Student: L93 catches my eye: it is the only leucine in a target site made mostly of small or polar residues. The target is a putative LppA-like lipoprotein from Marihabitans asiaticum.
Target sequence: MRRAALVMMLCLIAACGQTTDGKDGAMEPKQELESRPRAAELHERYLAAMNDLQTQLSSQVPGVSFDQDPAPETEAGCQAPFDGLGGVSRSYLGGASTDDFDHSRWPQVEQVAEAVMRQHGFTADKVVIADDADYHKVSWFDEYGSDFSVSAEVRVASSIVGACALP
The binder is a 71-residue minibinder.
Starting binder: SILELIQDLLFALQLYPSEDVFDEVEEAIEEIEEILEENPDSEEYSDWIRDQFTFLQLAYDYFKDKYRRRQ

A model of the two together, with the target as the first chain:
Amino acid sequence: MRRAALVMMLCLIAACGQTTDGKDGAMEPKQELESRPRAAELHERYLAAMNDLQTQLSSQVPGVSFDQDPAPETEAGCQAPFDGLGGVSRSYLGGASTDDFDHSRWPQVEQVAEAVMRQHGFTADKVVIADDADYHKVSWFDEYGSDFSVSAEVRVASSIVGACALP
Amino acid sequence: SILELIQDLLFALQLYPSEDVFDEVEEAIEEIEEILEENPDSEEYSDWIRDQFTFLQLAYDYFKDKYRRRQ
């Protein structure tokens, strides 16, 4: 079941690419990377977005706050079709909120997150991954495919999986 | 998939840290490591997936250490 769903997801991406006379509208991967902001600029954008999310959640959602410890980040190579072109991608964890989460407040968390995502350009797509009484997860995407996810279970947590960019 | 498992474990370290969760994540890391080592040429396990696994190991150490300092 999961493998079939993953294959369908990948096929849908390929099918979208197949259905356009978009050679002019679908850049070569190297050209796309050259047109993107550089990795350092994207890094600054991701940190600003994540800090803003933590600040706004702490100020607007009772019982949700974040400590100041820097969470891990790492630099990696890129996924296809951008692999092997000298690009990098970065992954970020936002750290966890400090107190147990009251799930009746998820609508407030989602509303605050939506506003932060809009402010920082994560407006190209939104996917609700889980919306259960005791577990929520949503991903927002920017125009480069950067994935900013917010999740809530015992705590509220977030991550960014950054897009490929040239150094 | 292994990528989905890695991503779930990264969130688990943040969402509900505890000694039991760290033990479970450590066991999962060992299992993932064995799978990746046994399949060094598999196209299913791309370099990017291997980098995400490295990130998981880094995050595991970080959140475990942070939790233990606060006990």
How does it hold on?

Tutor: Mostly through helices 1 and 3. On helix 1, the binder's F11, Q14 and L15 pack on target residues that include L93, S151 and A157. On helix 3, F55 and F63 also reach L93, while K66 and R70 form salt bridges with D67. Structures and rankings alike are computed, not measured, so whether any of these designs really binds is unknown.

Student: Step 1 makes four mutations: E44S, F55N, Y62V and R70N. What do the old residues touch, and what happens?

Tutor: E44, in a loop, has no steady contact with the target. The others are on helix 3. F55 packs on the target's P72, E73, T74, S91, Y92 and L93; Y62 packs on A71 and P72, and its side chain hydrogen-bonds to P70's backbone; R70 pairs with D67. Together the mutations are predicted to diminish binding sharply, so the starting design stays the running best. The model finds no dependable placement, leaving no new contacts to read. Swapping greasy F55 for polar N55 may contribute, but four changes came together.

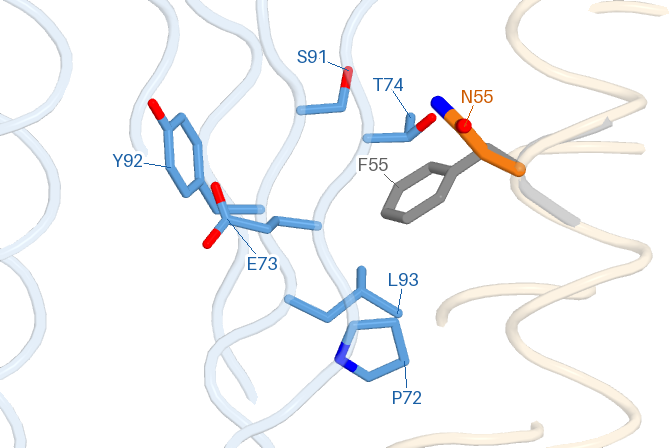
F55N, with the old side chain in gray, the new one in orange and target residues P72, E73, T74, S91, Y92 and L93 in blue, laid onto the earlier pose. Here and below, any dashes link polar atoms that lie close in one sampled model; the discussion ignores those that don't recur across predictions.

Student: Step 2 is L10M with L15E, both on helix 1. L10 hardly reaches the target's L93, while L15 packs on S151, A152 and A157 and shares a backbone-to-backbone hydrogen bond with R155. Does a charge belong there?

Tutor: The pair is predicted to boost binding greatly and becomes the running best. M10 now packs on L93. E15's side chain hydrogen-bonds to S151 and to the backbones of E153 and V154, even with E153's like charge nearby. Perhaps a polar side chain suits these partners better than leucine does, though the two mutations aren't separated.

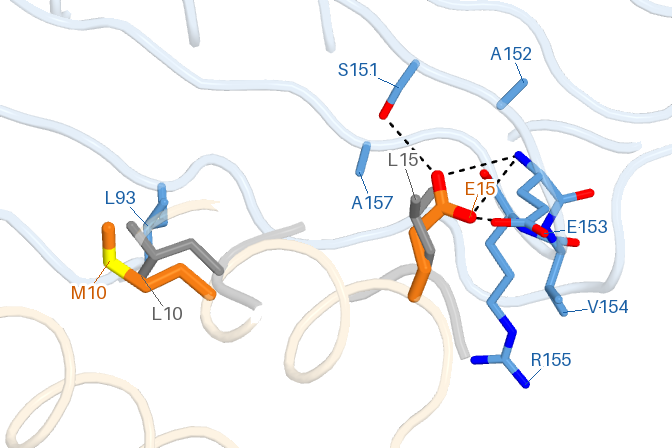
L15E and L10M beside target residues L93, S151, A152, E153, V154, R155 and A157.

Student: Step 3 tries W48F and F55T on helix 3. F55 still covers the stretch from P72 to T74 and from S91 to L93. What about W48?

Tutor: W48 packs on the target's C78, Q79 and V161 and hydrogen-bonds to S89 and to G77's backbone. With both mutations the design ranks far lower, and the running best is unchanged. No reliable pose emerges. One plausible factor is that phenylalanine's side chain cannot make W48's hydrogen bonds, but F55T may matter as much.

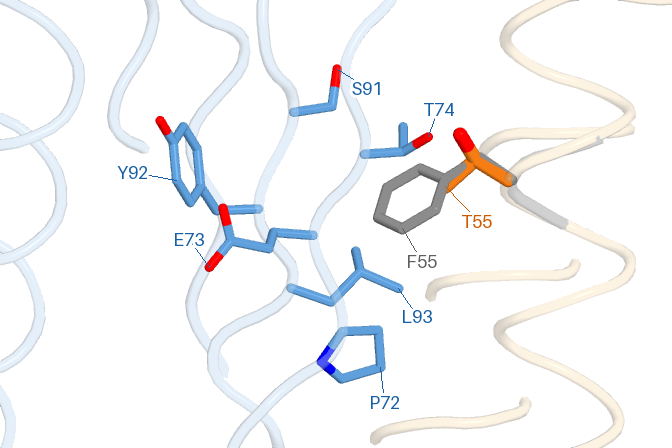
F55T near target residues P72, E73, T74, S91, Y92 and L93, laid onto the earlier pose.

Student: Step 4 combines Y16E, F55K, K66R and R70I. Which contacts are at stake?

Tutor: Y16, in the loop after helix 1, packs on the target's E153 and V154 and hydrogen-bonds to E153. F55 has its usual broad packing, K66 forms salt bridges with D67 and D69, and R70 pairs with D67. The result is a large predicted loss, so nothing is carried forward. The variant's position on the target is left unsettled. Uncharged I70 cannot replace R70's salt bridge, which may be part of the trouble.

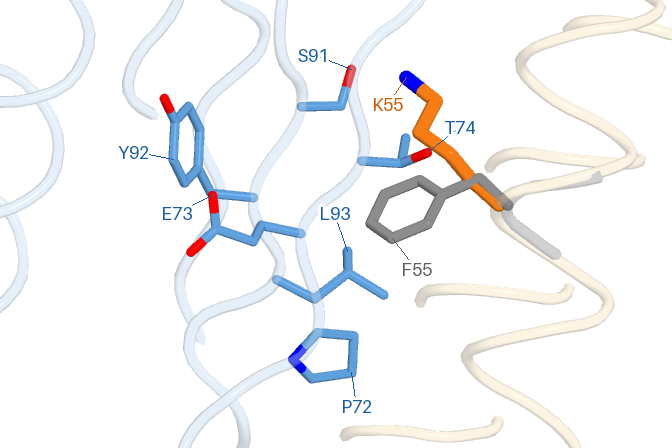
F55K near target residues P72, E73, T74, S91, Y92 and L93, laid onto the earlier pose.

Student: Step 5 has F11T, D51F, Y62V and R70H. In the running best, F11 packs on the target's S151, and R70 still pairs with D67. And the other two?

Tutor: D51, on helix 3, packs on the target's A76 and hydrogen-bonds to G77's backbone; Y62 packs on P72 and hydrogen-bonds to P70's backbone. This set, too, is predicted to diminish binding severely, and the running best stands. The model cannot place it with confidence. F51 and V62 both lack side-chain groups for those hydrogen bonds, a likely but unproven cause.

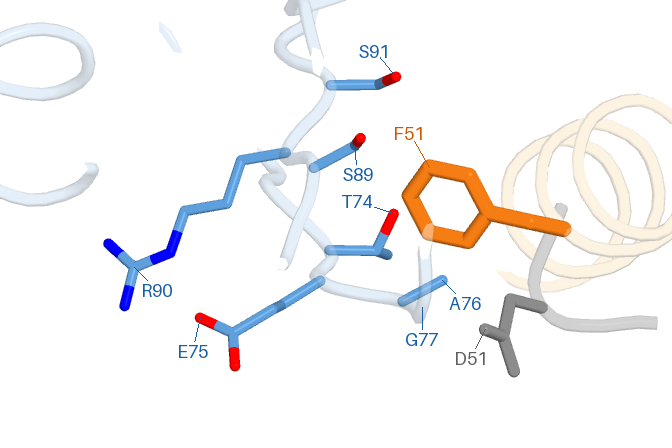
D51F near target residues T74, E75, A76, G77, S89, R90 and S91.

Student: Step 6 pairs F11I with Q14E on helix 1. Q14 packs on the target's L93, G95 and A157 and hydrogen-bonds to G95's backbone, and F11 touches S151. Both changes look mild.

Tutor: Mild on paper, yet the design ranks far lower and is dropped. Its pose is too uncertain to supply new contacts, so the reason stays open.

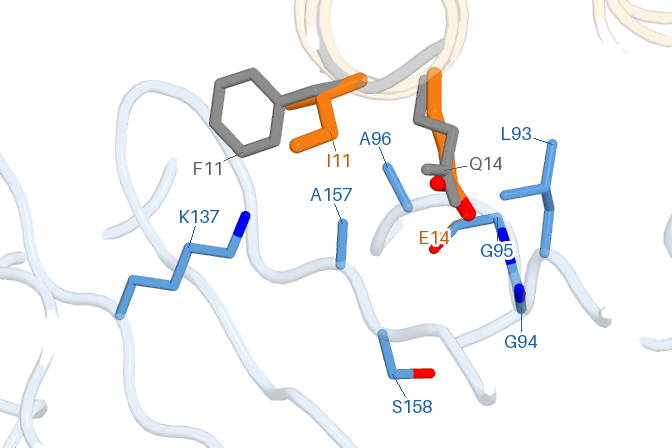
Q14E and F11I near target residues L93, G94, G95, A96, K137, A157 and S158, laid onto the earlier pose.

Student: Step 7 is F11L plus R70K, again replacing the S151 contact and the D67 salt bridge. Any difference?

Tutor: Practically none: the variant ranks level with the running best, which is kept. L11 only grazes the target's Y135, S151 and A157, and K70 keeps the salt bridge with D67. E15 gains a hydrogen bond to R155's backbone but loses its packing on A157. Lysine's positive charge probably explains why that salt bridge survives.

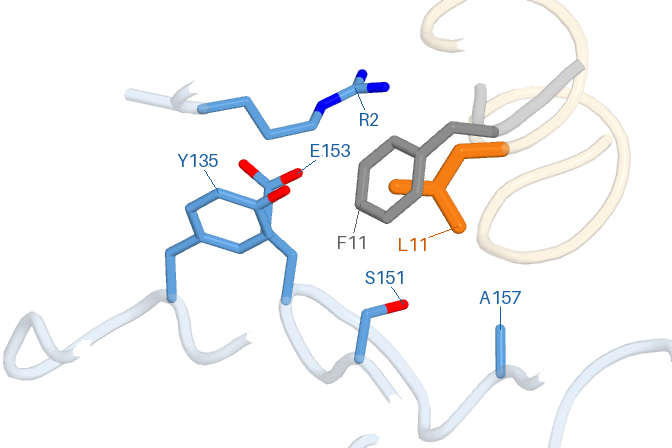
F11L near target residues R2, Y135, S151, E153 and A157.

Student: Step 8 swaps in Q14L and F63V. Q14 has its packing on L93, G95 and A157 plus the hydrogen bond to G95's backbone; F63, on helix 3, packs on the target's P72 and G95. Would more grease at 14 help?

Tutor: Not in this pair, which brings a large predicted loss and leaves the running best in place. L14 keeps the packing but not the hydrogen bond, and V63 has no steady target contact. Valine's smaller side chain may simply offer too little surface, though Q14L could share the blame.

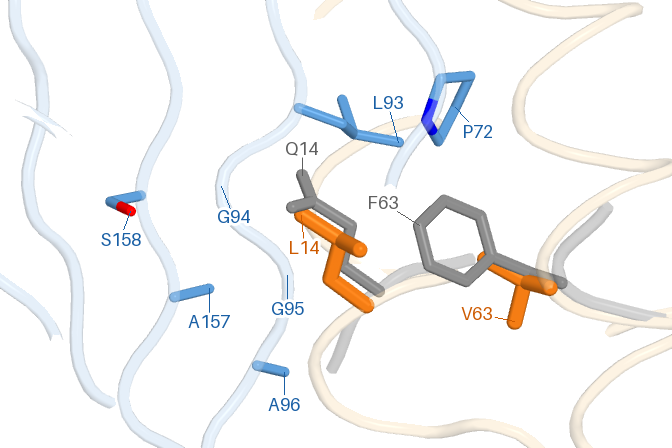
Q14L and F63V near target residues P72, L93, G94, G95, A96, A157 and S158.

Student: Step 9 mutates the step 2 positions again, with M10I and E15L. M10 packs on L93, and E15 hydrogen-bonds to S151 and to the backbones of E153 and V154. Is leucine just as good?

Tutor: The double mutant ranks far lower, so M10 and E15 stay. I10 still packs on the target's L93, and L15 packs on S151, A152 and A157, with backbone-to-backbone hydrogen bonds to V154 and R155. What goes missing is E15's side-chain bonding, along with Q14's hydrogen bond to G95 and Y62's to P70. Losing polar contacts is a reasonable explanation, again for the pair.

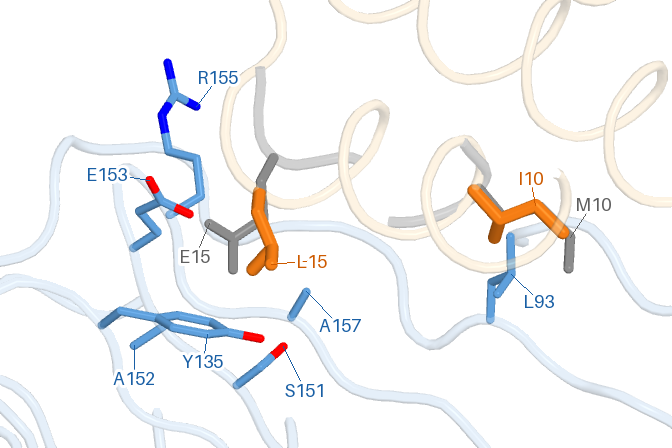
E15L and M10I near target residues L93, Y135, S151, A152, E153, R155 and A157.

Student: Step 10 is F55Y with L58Q, both on helix 3. F55 has its broad packing and L58 touches the target's P72. Tyrosine keeps the ring, so does it pass?

Tutor: The pair is predicted to diminish binding, less drastically than the other F55 sets, and is not adopted. Y55 keeps most of the packing and even adds hydrogen bonds to the backbones of P72, S91 and L93. Q58, however, merely brushes T74, and F63 loses G95. Trading greasy L58 for a polar residue may cost more than Y55 gains.

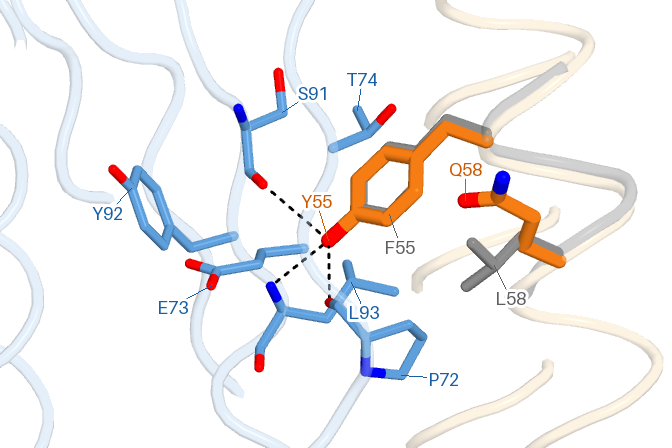
F55Y and L58Q near target residues P72, E73, T74, S91, Y92 and L93.

Student: Step 11 is a single mutation, W48Y. W48 packs on C78, Q79 and V161 and hydrogen-bonds to S89 and G77's backbone. Can a smaller aromatic manage?

Tutor: On its own it ranks lower, and W48 remains. Y48 packs only on the target's Q79. The smaller ring probably covers less surface, and here the loss belongs to one mutation.

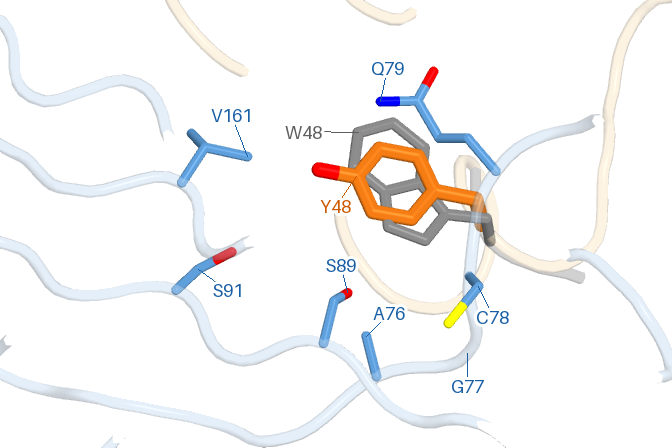
W48Y near target residues A76, G77, C78, Q79, S89, S91 and V161.

Student: Step 12 changes Q14Y, W48N, D51M and Q52W. Q14, W48 and D51 have the contacts already described; Q52, on helix 3, only skims the target's A76 and S91. Too much at once?

Tutor: The prediction is a steep loss, and the running best holds. No trustworthy pose appears. N48 and M51 replace residues that hydrogen-bond to G77's backbone, which may hurt, but the four effects cannot be untangled.

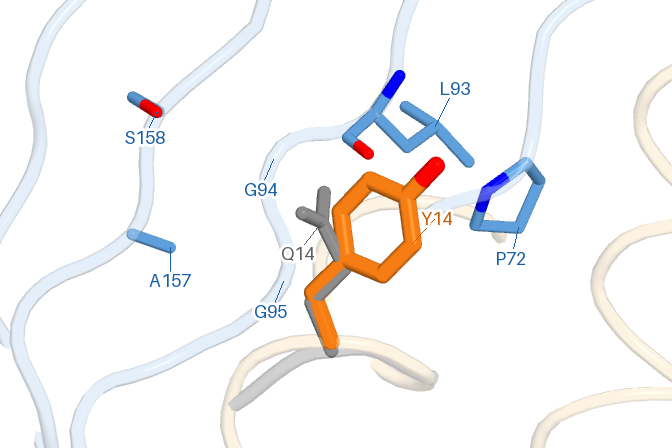
Q14Y near target residues P72, L93, G94, G95, A157 and S158, laid onto the earlier pose.

Student: Step 13 is M10Q and E15K. M10 packs on L93, and E15 hydrogen-bonds around S151 while sitting near E153's like charge. Shouldn't a lysine there be attracted to E153?

Tutor: That is sensible chemistry, yet the pair ranks far lower and is set aside. The model gives it no settled placement, so the contacts cannot say why the expected attraction doesn't help.

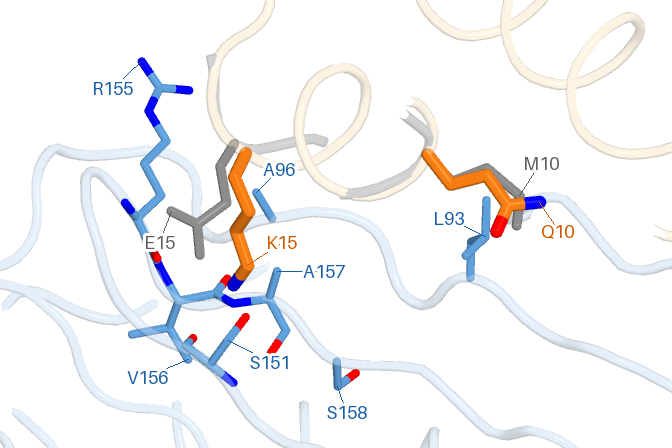
E15K and M10Q near target residues L93, A96, S151, R155, V156, A157 and S158, laid onto the earlier pose.

Student: Step 14 is Q52M alone, at the spot that only skims A76 and S91. Does it matter?

Tutor: It does: a predicted gain, and the new running best. M52 packs on the target's S91, and E15 picks up a hydrogen bond to R155's backbone. Methionine is greasier than glutamine, which likely favors packing.

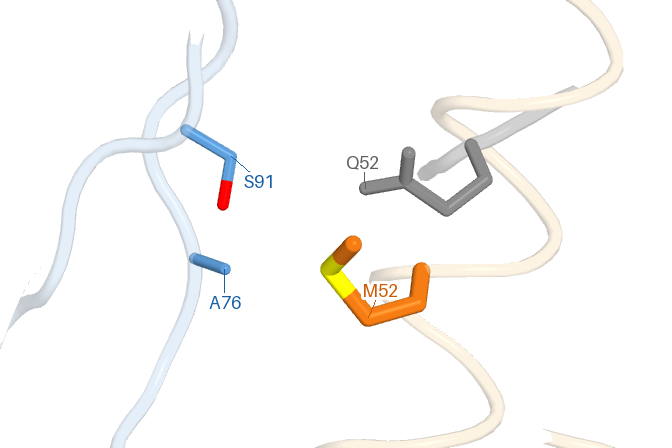
Q52M near target residues A76 and S91.

Student: Step 15 joins F11M and Y16R. F11 now packs on K137, S151, A157, S158 and S159; Y16 packs on V154 and hydrogen-bonds to E153. What follows?

Tutor: Binding is predicted to be boosted, and both mutations are carried forward. M11 touches fewer target residues, just A157 and S158, while R16 forms a salt bridge with E153. E15 shifts too, gaining Y135 but losing its side-chain hydrogen bonds to the backbones of E153 and V154. The contacts don't show which change brings the gain.

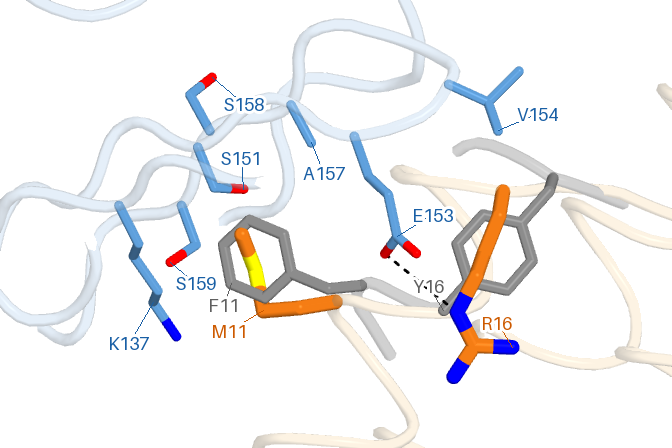
F11M and Y16R near target residues K137, S151, E153, V154, A157, S158 and S159.

Student: Step 16 brings R16D, V21T, E37D and W48Y. R16 has its salt bridge with E153, V21 and E37 on helix 2 have no steady target contact, and W48 packs on G77, C78, Q79 and V161 with its two hydrogen bonds. Isn't W48Y a repeat?

Tutor: It is, but in new company, and this set ranks higher and becomes the running best. D16 packs on the target's V154 despite E153's like charge. T21 and D37 still touch nothing steadily. Y48 packs on A76, G77, C78 and Q79, more than it managed alone. The contacts don't account for the gain, and no single mutation can claim it.

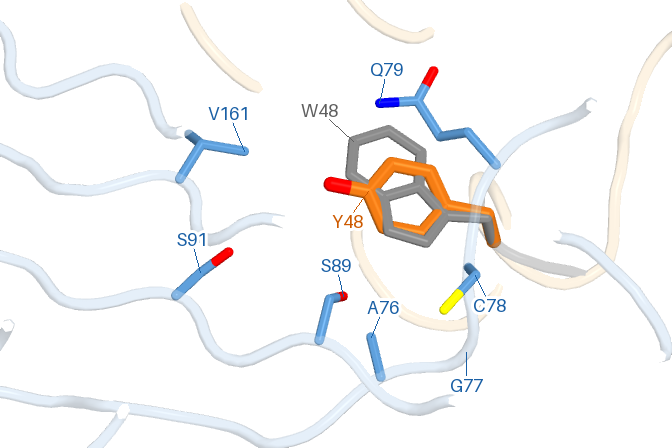
W48Y near target residues A76, G77, C78, Q79, S89, S91 and V161.

Student: So which design finishes on top?

Tutor: The one from step 16, predicted to bind far better than the start.
Final binder: SILELIQDLMMALQEDPSEDTFDEVEEAIEEIEEILDENPDSEEYSDYIRDMFTFLQLAYDYFKDKYRRRQ

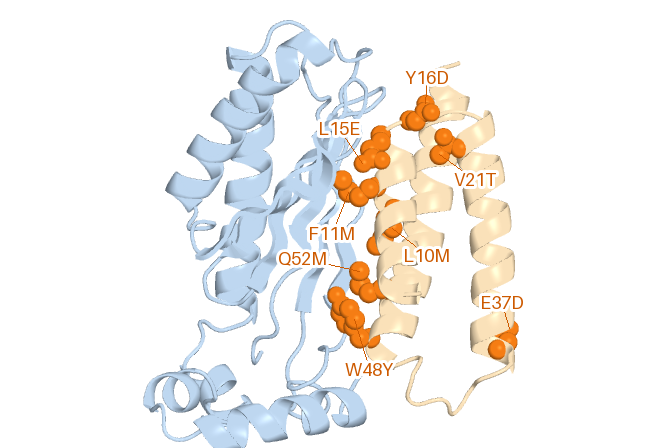
The whole final complex, with the target in pale blue, the binder in pale orange and the side chains that differ from the start as orange spheres.

Student: What does this target want from a binder?

Tutor: The predictions favor a greasy, aromatic center on helix 3. F55 lies across P72 to T74, S91 and L93, and every set that replaces it ranks lower; F63 and Y62 support it around P72, and valine at either position appears only in losing sets. Near D67 and D69, they favor positive charge: K66 and R70 stay, lysine at 70 seems tolerable, and uncharged or weakly basic replacements occur only in sets that lose.

On helix 1, position 15 favors glutamate, which hydrogen-bonds around S151; leucine and lysine there both fall in losing pairs. M10 suits L93, Q14 combines packing with a hydrogen bond to G95's backbone, and position 11 accepts leucine or methionine, while threonine and isoleucine appear only in failures.

Further along helix 3, D51 is best left to hydrogen-bond with G77's backbone, and M52 is a clear single-mutation gain. Position 48 depends on context: tyrosine loses alone but belongs to the best design. Position 16 is also forgiving, since arginine and aspartate each appear in a gain, so charge beside E153 is a poor guide there. Above all, avoid stripping out the aromatic packing or the positive charges facing D67 and D69, and remember that most of these lessons come from mutations made together.